The starting design was a 70-residue minibinder, two helices joined by a loop, lying against a largely helical face of the NinB protein from Acinetobacter. No experimental measurements were used, so every structure and binding effect here is a computational prediction.

Target sequence: MDLKQTFVIKSHTDQLRVQDCLSRNREEALENKTPLIVKISTKQEDRSAAQNRLYWKWLNEWSKHIGSDKDSEHFYFKKKFLIGIYNRDDAEFAEMCQAIKQLKNNEQEEYEAIAQHVIRMTSTTKATVAQMSEYLNNIHDFCVLQGKYLEAPDDLRWAVDY

Starting design: MKKKKSKKSKSSKTKRAKKLLRVLERLKEQLKKLYKNSDDGSSKKLKEQFKEPQEIFERLEKKIKKELKN

Folding the sequences together gives this model.
Amino acid sequence: MDLKQTFVIKSHTDQLRVQDCLSRNREEALENKTPLIVKISTKQEDRSAAQNRLYWKWLNEWSKHIGSDKDSEHFYFKKKFLIGIYNRDDAEFAEMCQAIKQLKNNEQEEYEAIAQHVIRMTSTTKATVAQMSEYLNNIHDFCVLQGKYLEAPDDLRWAVDY
Amino acid sequence: MKKKKSKKSKSSKTKRAKKLLRVLERLKEQLKKLYKNSDDGSSKKLKEQFKEPQEIFERLEKKIKKELKN
């Protein structure tokens, strides 16, 4: 038995959910010689860190769904969504993209090589909470359209909700 | 007539080539910043990762400088 549940306790109703979970699983866990362990903490994960954990969780799920690997899909989604977000919001990044576009018009082979390096080195960890939320929502919507629902676990959903 | 055409064509190529060289200089600076702050823990091999873009830039600079000579 491999049970992992996380509850955020804001009300009495949430306490009842915890009690219900314990009641439903205690005896089965003992019979399997895997007694329940309860961890209680008030420590909350930083929102940027939670968004990063959700991102890699979704990359794993998506890449398994299509038979790819996480690093390839990381590159793909950055190219598809993140470059545009940074280009919109960061003047220095936009200037770089404009310079690369001028190379495209004249030196196609060199343009493609440089563009790949830019995408590879573009960091998701530099995104603001708002930018990362938009990036994650774009990925979610894209994957749903492709037939894959990416679920945000209860302990991570708060990181993308406003 | 032919003299006019040759002057105009050469002047336009020279202006374009000089613009591209300035674009390349700015791009080198911005890419260097990007490599410094990369996702992949590149601090171990930052110099090697930046080497390939530098070779591409050198090749591009040589091409453009050839165009200026002609």

Along the binder's first helix, Val23, Leu27 and Leu34 covered a hydrophobic strip of the target that included Met96, Ala99, Ile100 and Met121. Beside them, binder Arg26 and Lys33 formed salt bridges with target Glu95 and Glu92. On the second helix, Pro53 rested on target His117, Ile56 and Phe57 met target Ile114, and Lys63 paired with target Glu107 and Glu110.

Round 1 made the edits R26L and L34F, and predicted affinity stayed about level. Binder Leu26 lay against target Glu95 in place of the salt bridge. Phe34 kept the leucine's contacts with target Met96 and Met121 but not Val118. The starting design remained the running best.

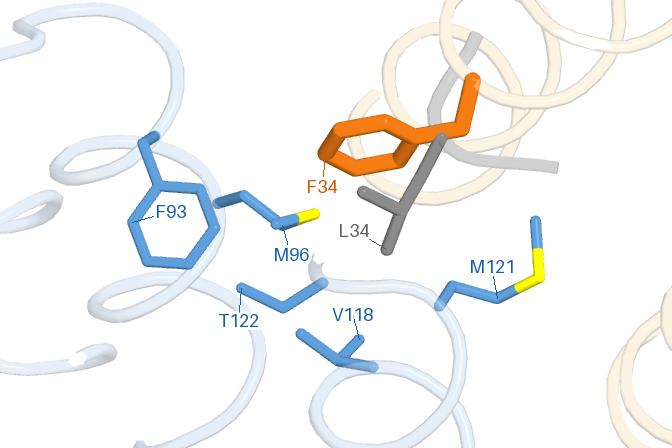
L34F beside target Phe93, Met96, Val118, Met121 and Thr122, with the old side chain gray, the new one orange and target residues blue. Only one of the repeated predictions is pictured each time, with dashes for its possible hydrogen bonds; the text follows the consensus of the predictions, so the two can differ.

In round 2, L20F, E52Q and L60Q together ranked lower. Binder Leu20 had touched target Asn106, Glu52 had grazed His117, and Leu60 had lain across Leu103, Glu107 and Glu110. The variant could not be placed reliably, so its new contacts were unknown. A polar glutamine may have suited target Leu103 poorly.

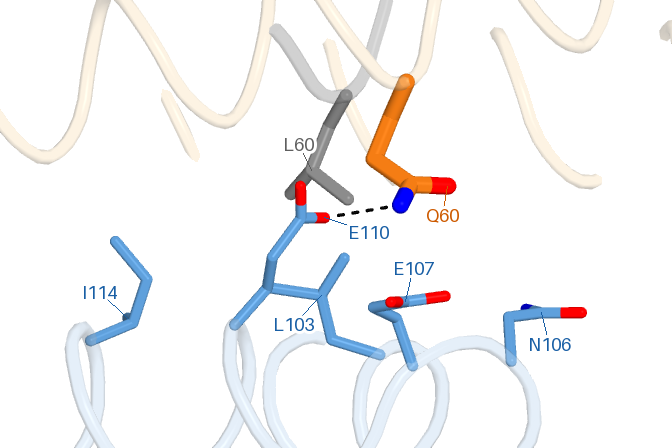
L60Q with target Leu103, Glu107, Glu110 and Ile114.

Round 3 tried R26Y, L34W and F57Y, with little change in predicted affinity. Binder Tyr57 kept target Ile114 and added a hydrogen bond to His117. However, Tyr26 gave up the salt bridge and only brushed target Met96, while Trp34 found no stable contact. The binder shifted, perhaps with gains offsetting losses, and the edits were dropped.

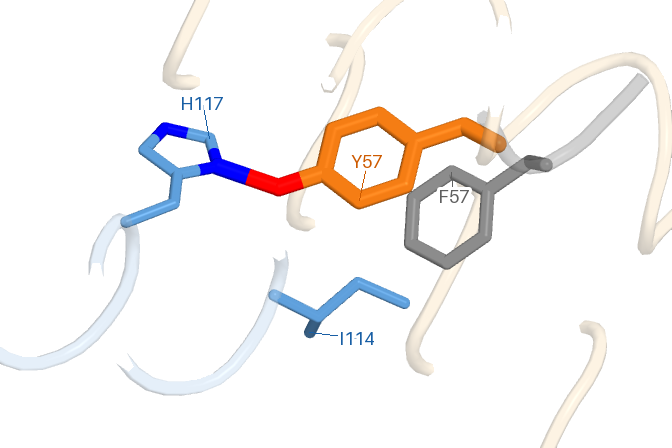
F57Y with target Ile114 and His117.

R16T, S38W and K63E, in round 4, were predicted to be harmful. Binder Arg16 had hydrogen-bonded to target Asn106, and Ser38 had touched Met121. No dependable placement emerged, but a glutamate replacing Lys63 could have been repelled by target Glu107 and Glu110.

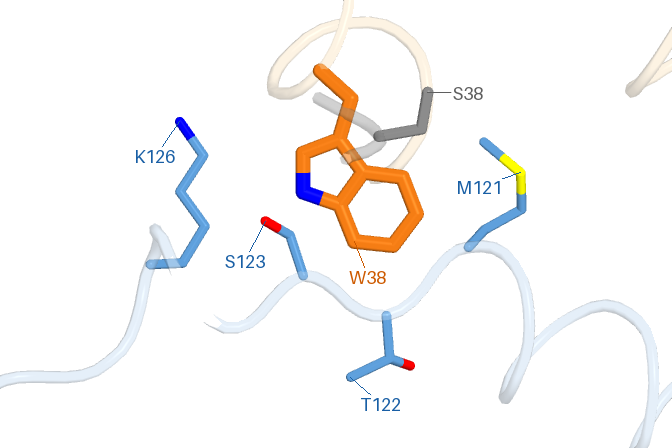
S38W with target Met121, Thr122, Ser123 and Lys126.

Round 5 combined Q30L, L34F and P53V, and predicted affinity rose sharply. Binder Leu30 lost the glutamine's hydrogen bond to target Glu95 but packed against Glu95 and Met96. Phe34 now nestled among target Phe93, Met96, Met121 and Thr122, and Val53 took over the proline's place on His117. The unedited Leu31 reached target Met96, while Gln49 hydrogen-bonded to His117 and leaned on Arg120.

Aromatic rings pack well against methionine, and removing a proline can steady a helix, so both effects may have contributed. Since L34F had brought no gain alongside R26L, the credit belonged to the set. All three edits were carried into the new running best.

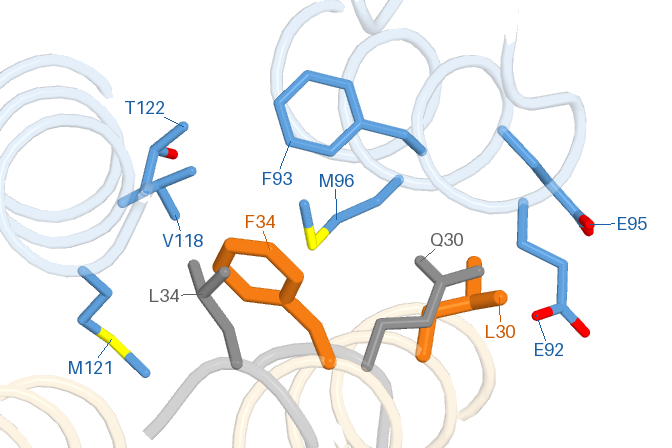
L34F and Q30L with target Phe93, Glu95, Met96, Met121 and Thr122.

With K5M and Q49E in round 6, the ranking hardly moved. Binder position 5 had no lasting target contact either way. Glu49 preserved the glutamine's contacts and added a salt bridge to target Arg120, while Leu31 lost Met96. Exposed charge pairs compete with water, which may explain the lack of gain. Neither edit was kept.

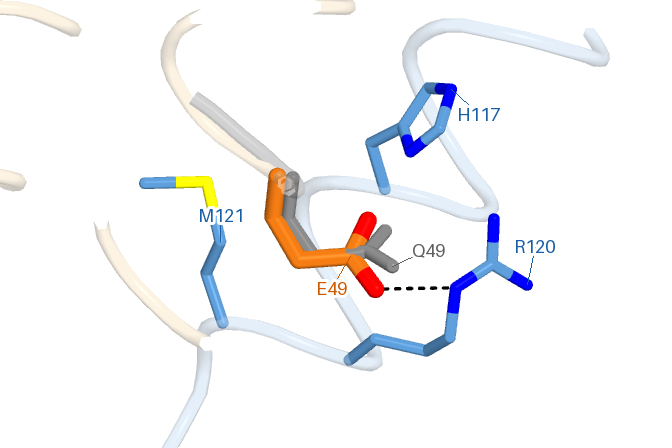
Q49E with target His117, Arg120 and Met121.

Round 7 introduced L27I, L30V and F50M, and predicted affinity fell steeply. The edited binder residues kept their partners: Ile27 on target Ala99 and Ile100, now with Leu103, Val30 on Glu95 and Met96, and Met50 on Met121. The unedited Phe34, however, lost target Met96, Met121 and Thr122. Isoleucine and valine branch close to the backbone and may have altered how the helix sat, unseating the ring.

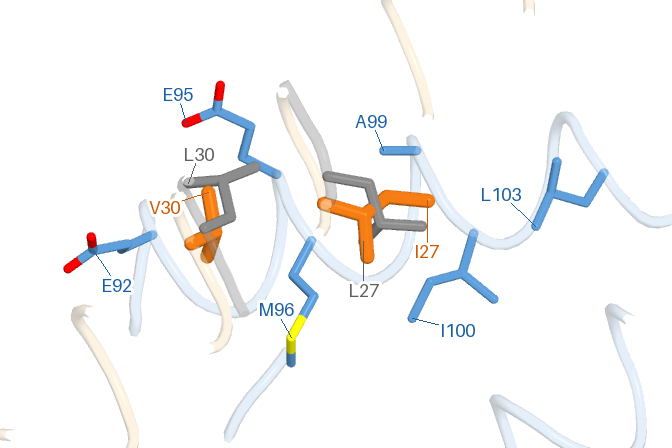
L27I and L30V with target Glu95, Met96, Ala99, Ile100 and Leu103.

By the model, round 8's L27R, K45H and K63M made the design much less likely to bind. No trustworthy arrangement of the complex was found. Binder Lys45 had made no regular contact, but Leu27 had covered target Ala99 and Ile100, where a charge would probably be costly to bury. Methionine at 63 also could not replace the lysine's salt bridges.

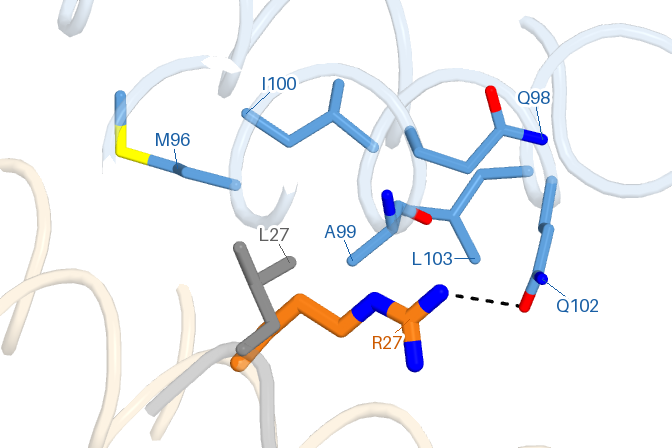
L27R with target Met96, Ala99, Ile100 and Leu103.

In round 9, L31V and F57I increased predicted affinity. Binder Val31 still touched target Met96, and Ile57 only skimmed Ile114, where the phenylalanine had packed. Meanwhile, binder Leu24 gained target Leu103 and Val53 gained Ile114. Binder Glu67 was no longer close to the like charge of target Glu107, though Glu52's hydrogen bond to His117 and Lys63's salt bridge to Glu110 were lost. The smaller side chains may have let their neighbors settle onto the target. Both edits joined the running best.

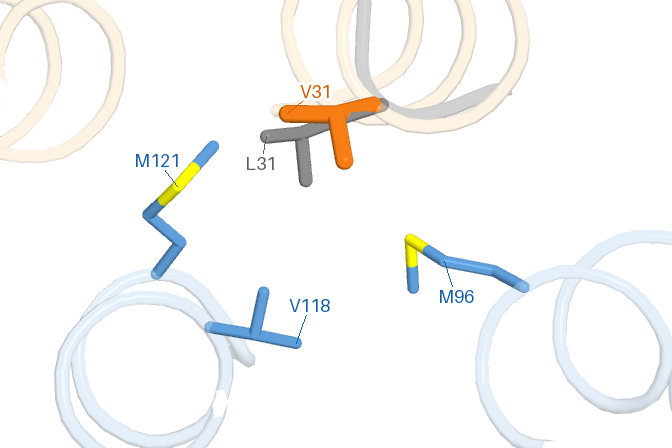
L31V with target Met96, Val118 and Met121.

Round 10's R26L, D40L and F50H were predicted to be harmless, but brought no gain and were not adopted. Binder Leu26 traded the salt bridge for a glancing touch on target Glu95. Position 40 stayed off the interface, and His50, like the phenylalanine, scarcely met target Met121. As in rounds 1 and 3, the Arg26 salt bridge looked dispensable.

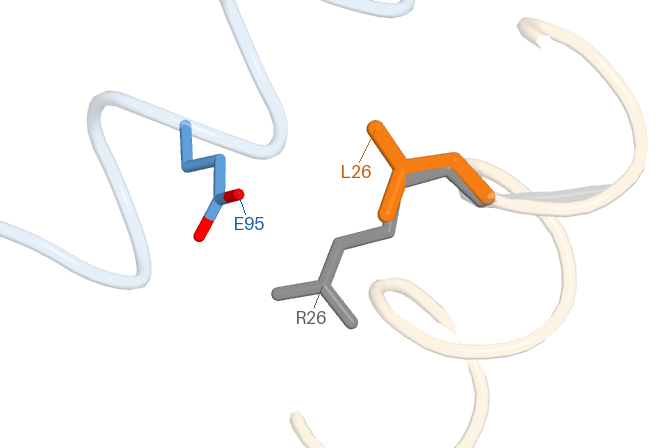
R26L with target Glu95.

After V23D, F34S and F50Y in round 11, predicted affinity decreased. Binder Asp23 lost the valine's contacts with target Ala99 and Gln102. Ser34 kept only Met96 from the ring's pocket, Tyr50 remained marginal at Met121, and Leu24 left Leu103. Lost hydrophobic packing at 23, 34 or both was the likely cause.

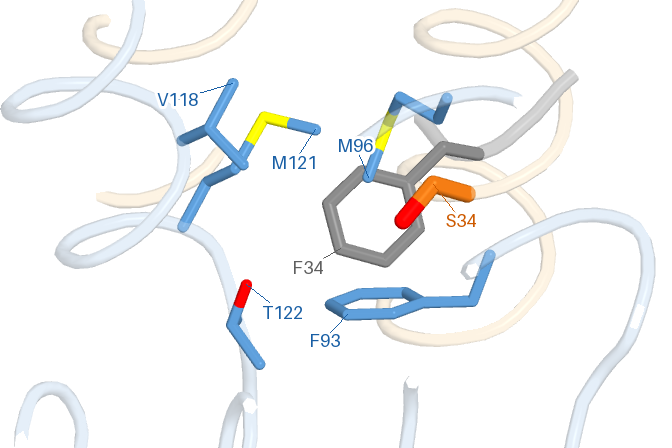
F34S with target Phe93, Met96, Met121 and Thr122.

Round 12 brought R26K, L30Q and N37E, and ranked about even with the running best, which stood. Binder Lys26 did not hold target Glu95, and Gln30 kept only Met96. Glu37 made a backbone hydrogen bond to target Lys126 but sat near the like-charged Glu92. The tolerated return to glutamine suggested that Leu30 alone did not explain round 5's gain.

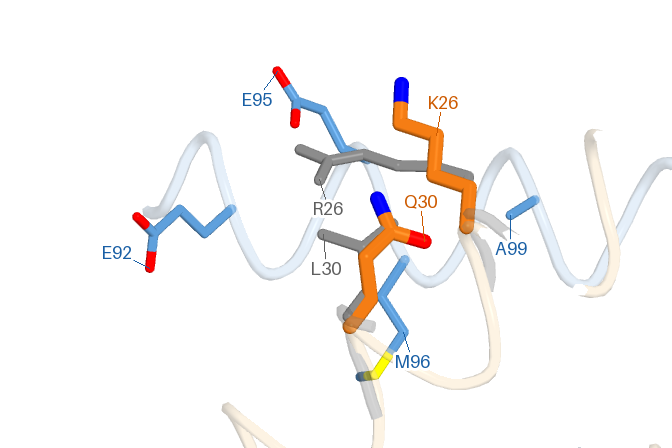
L30Q and R26K with target Glu92, Glu95, Met96 and Ala99.

D39P and L46I left predicted affinity essentially unchanged in round 13. In the binder's loop, Pro39 touched target Ser123, whereas the aspartate had lacked a partner. Ile46 sat on target Met121 as the leucine had. The added contact may have been too peripheral to matter, and the edits were set aside.

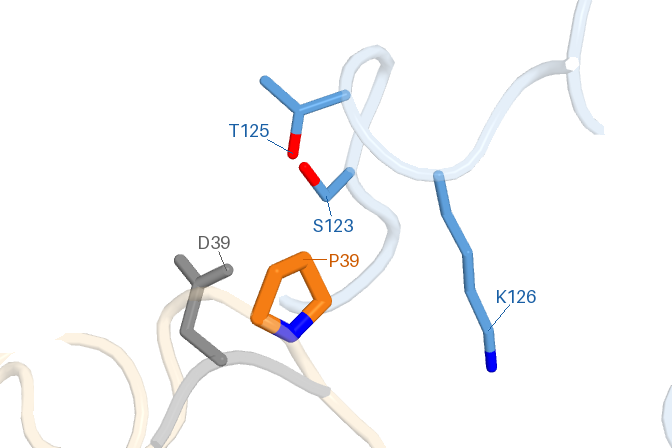
D39P with target Ser123, Thr125 and Lys126.

Round 14 tested S43N and K45A, which were predicted to be neutral and were not retained. Neither binder position engaged the target consistently before or after, so there was probably little to gain or lose.

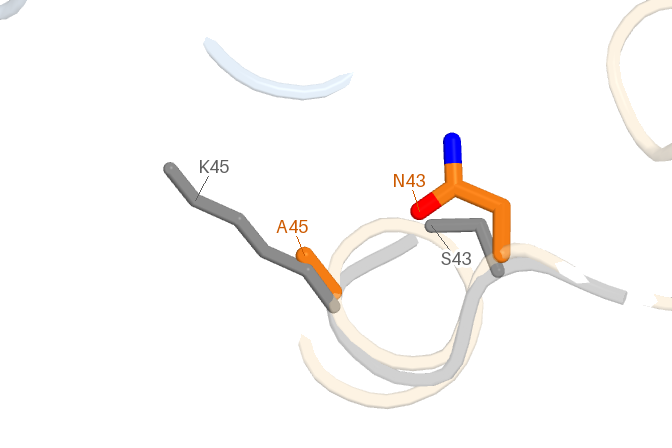
S43N and K45A, with no target residue near enough to be drawn.

In round 15, L46I and Q49E ranked alongside the running best without displacing it. Binder Ile46 maintained the contact with target Met121, and Glu49 added a salt bridge to Arg120 while keeping its hydrogen bond to His117. As in round 6, the new charge pair came with no predicted benefit.

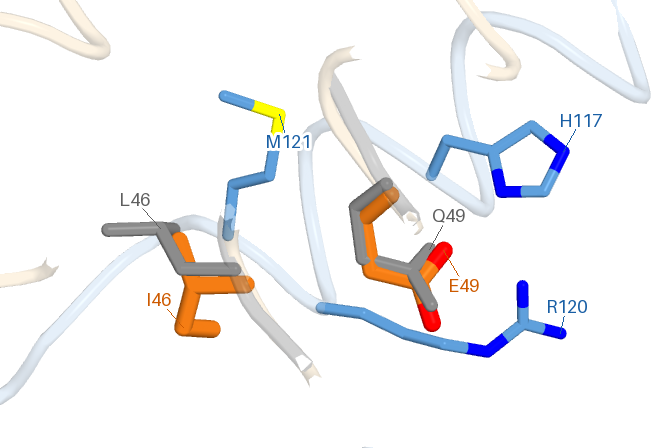
Q49E and L46I with target His117, Arg120 and Met121.

Round 16 paired S9A with D39P, and predicted affinity held steady. Binder position 9 remained without a target partner, while Pro39 gained contacts with target Ser123 and Lys126. This loop again seemed to offer little, and neither edit was taken up.

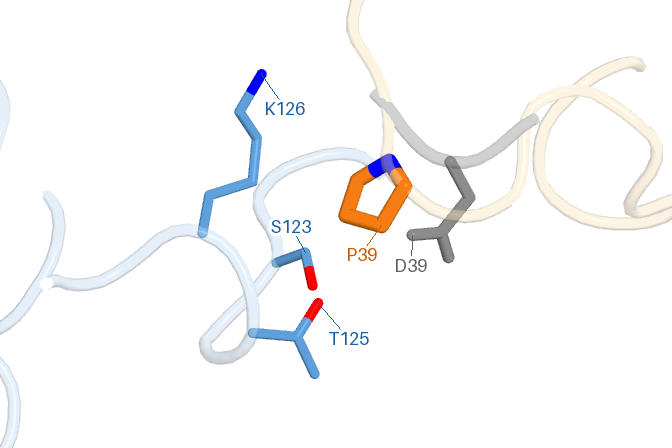
D39P with target Ser123, Thr125 and Lys126.

The best design overall came from round 9 and carried Q30L, L31V, L34F, P53V and F57I. It ranked far above the start, with a confidently predicted interface.

Final design: MKKKKSKKSKSSKTKRAKKLLRVLERLKELVKKFYKNSDDGSSKKLKEQFKEVQEIIERLEKKIKKELKN

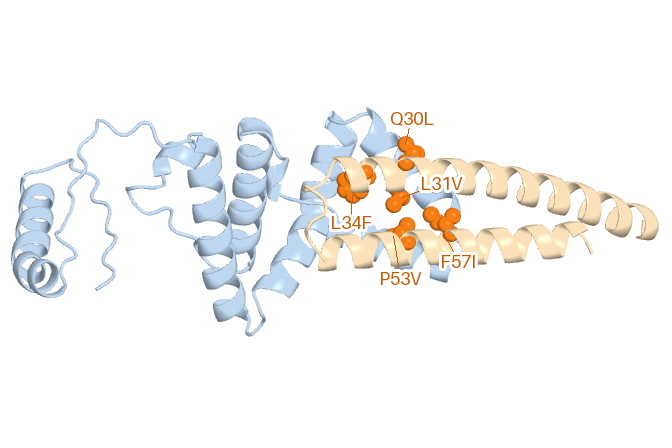
The whole final complex, with the target pale blue, the binder pale orange and the side chains that differ from the start as orange spheres.

The predictions favored a binder that covered the target's hydrophobic strip with well-fitted nonpolar side chains. On the binder's first helix, that meant valine at 23 and leucine at 27 over target Ala99, leucine at 24 on Leu103, valine at 31 on Met96, and phenylalanine at 34 among Phe93, Met96 and Met121. Position 30 accepted leucine or glutamine. On the second helix, they favored valine at 53 and isoleucine at 56 around target Ile114, a modest isoleucine at 57, leucine at 60, and glutamine or glutamate at 49 to hydrogen-bond with His117.

Salt bridges from binder positions 26 and 49, and extra loop contacts, made little predicted difference. The changes to avoid, each seen only alongside other edits, were a charge at 23 or 27, isoleucine at 27 with valine at 30, a small polar residue at 34, a polar one at 60, and replacing Lys63 beside the target's glutamates.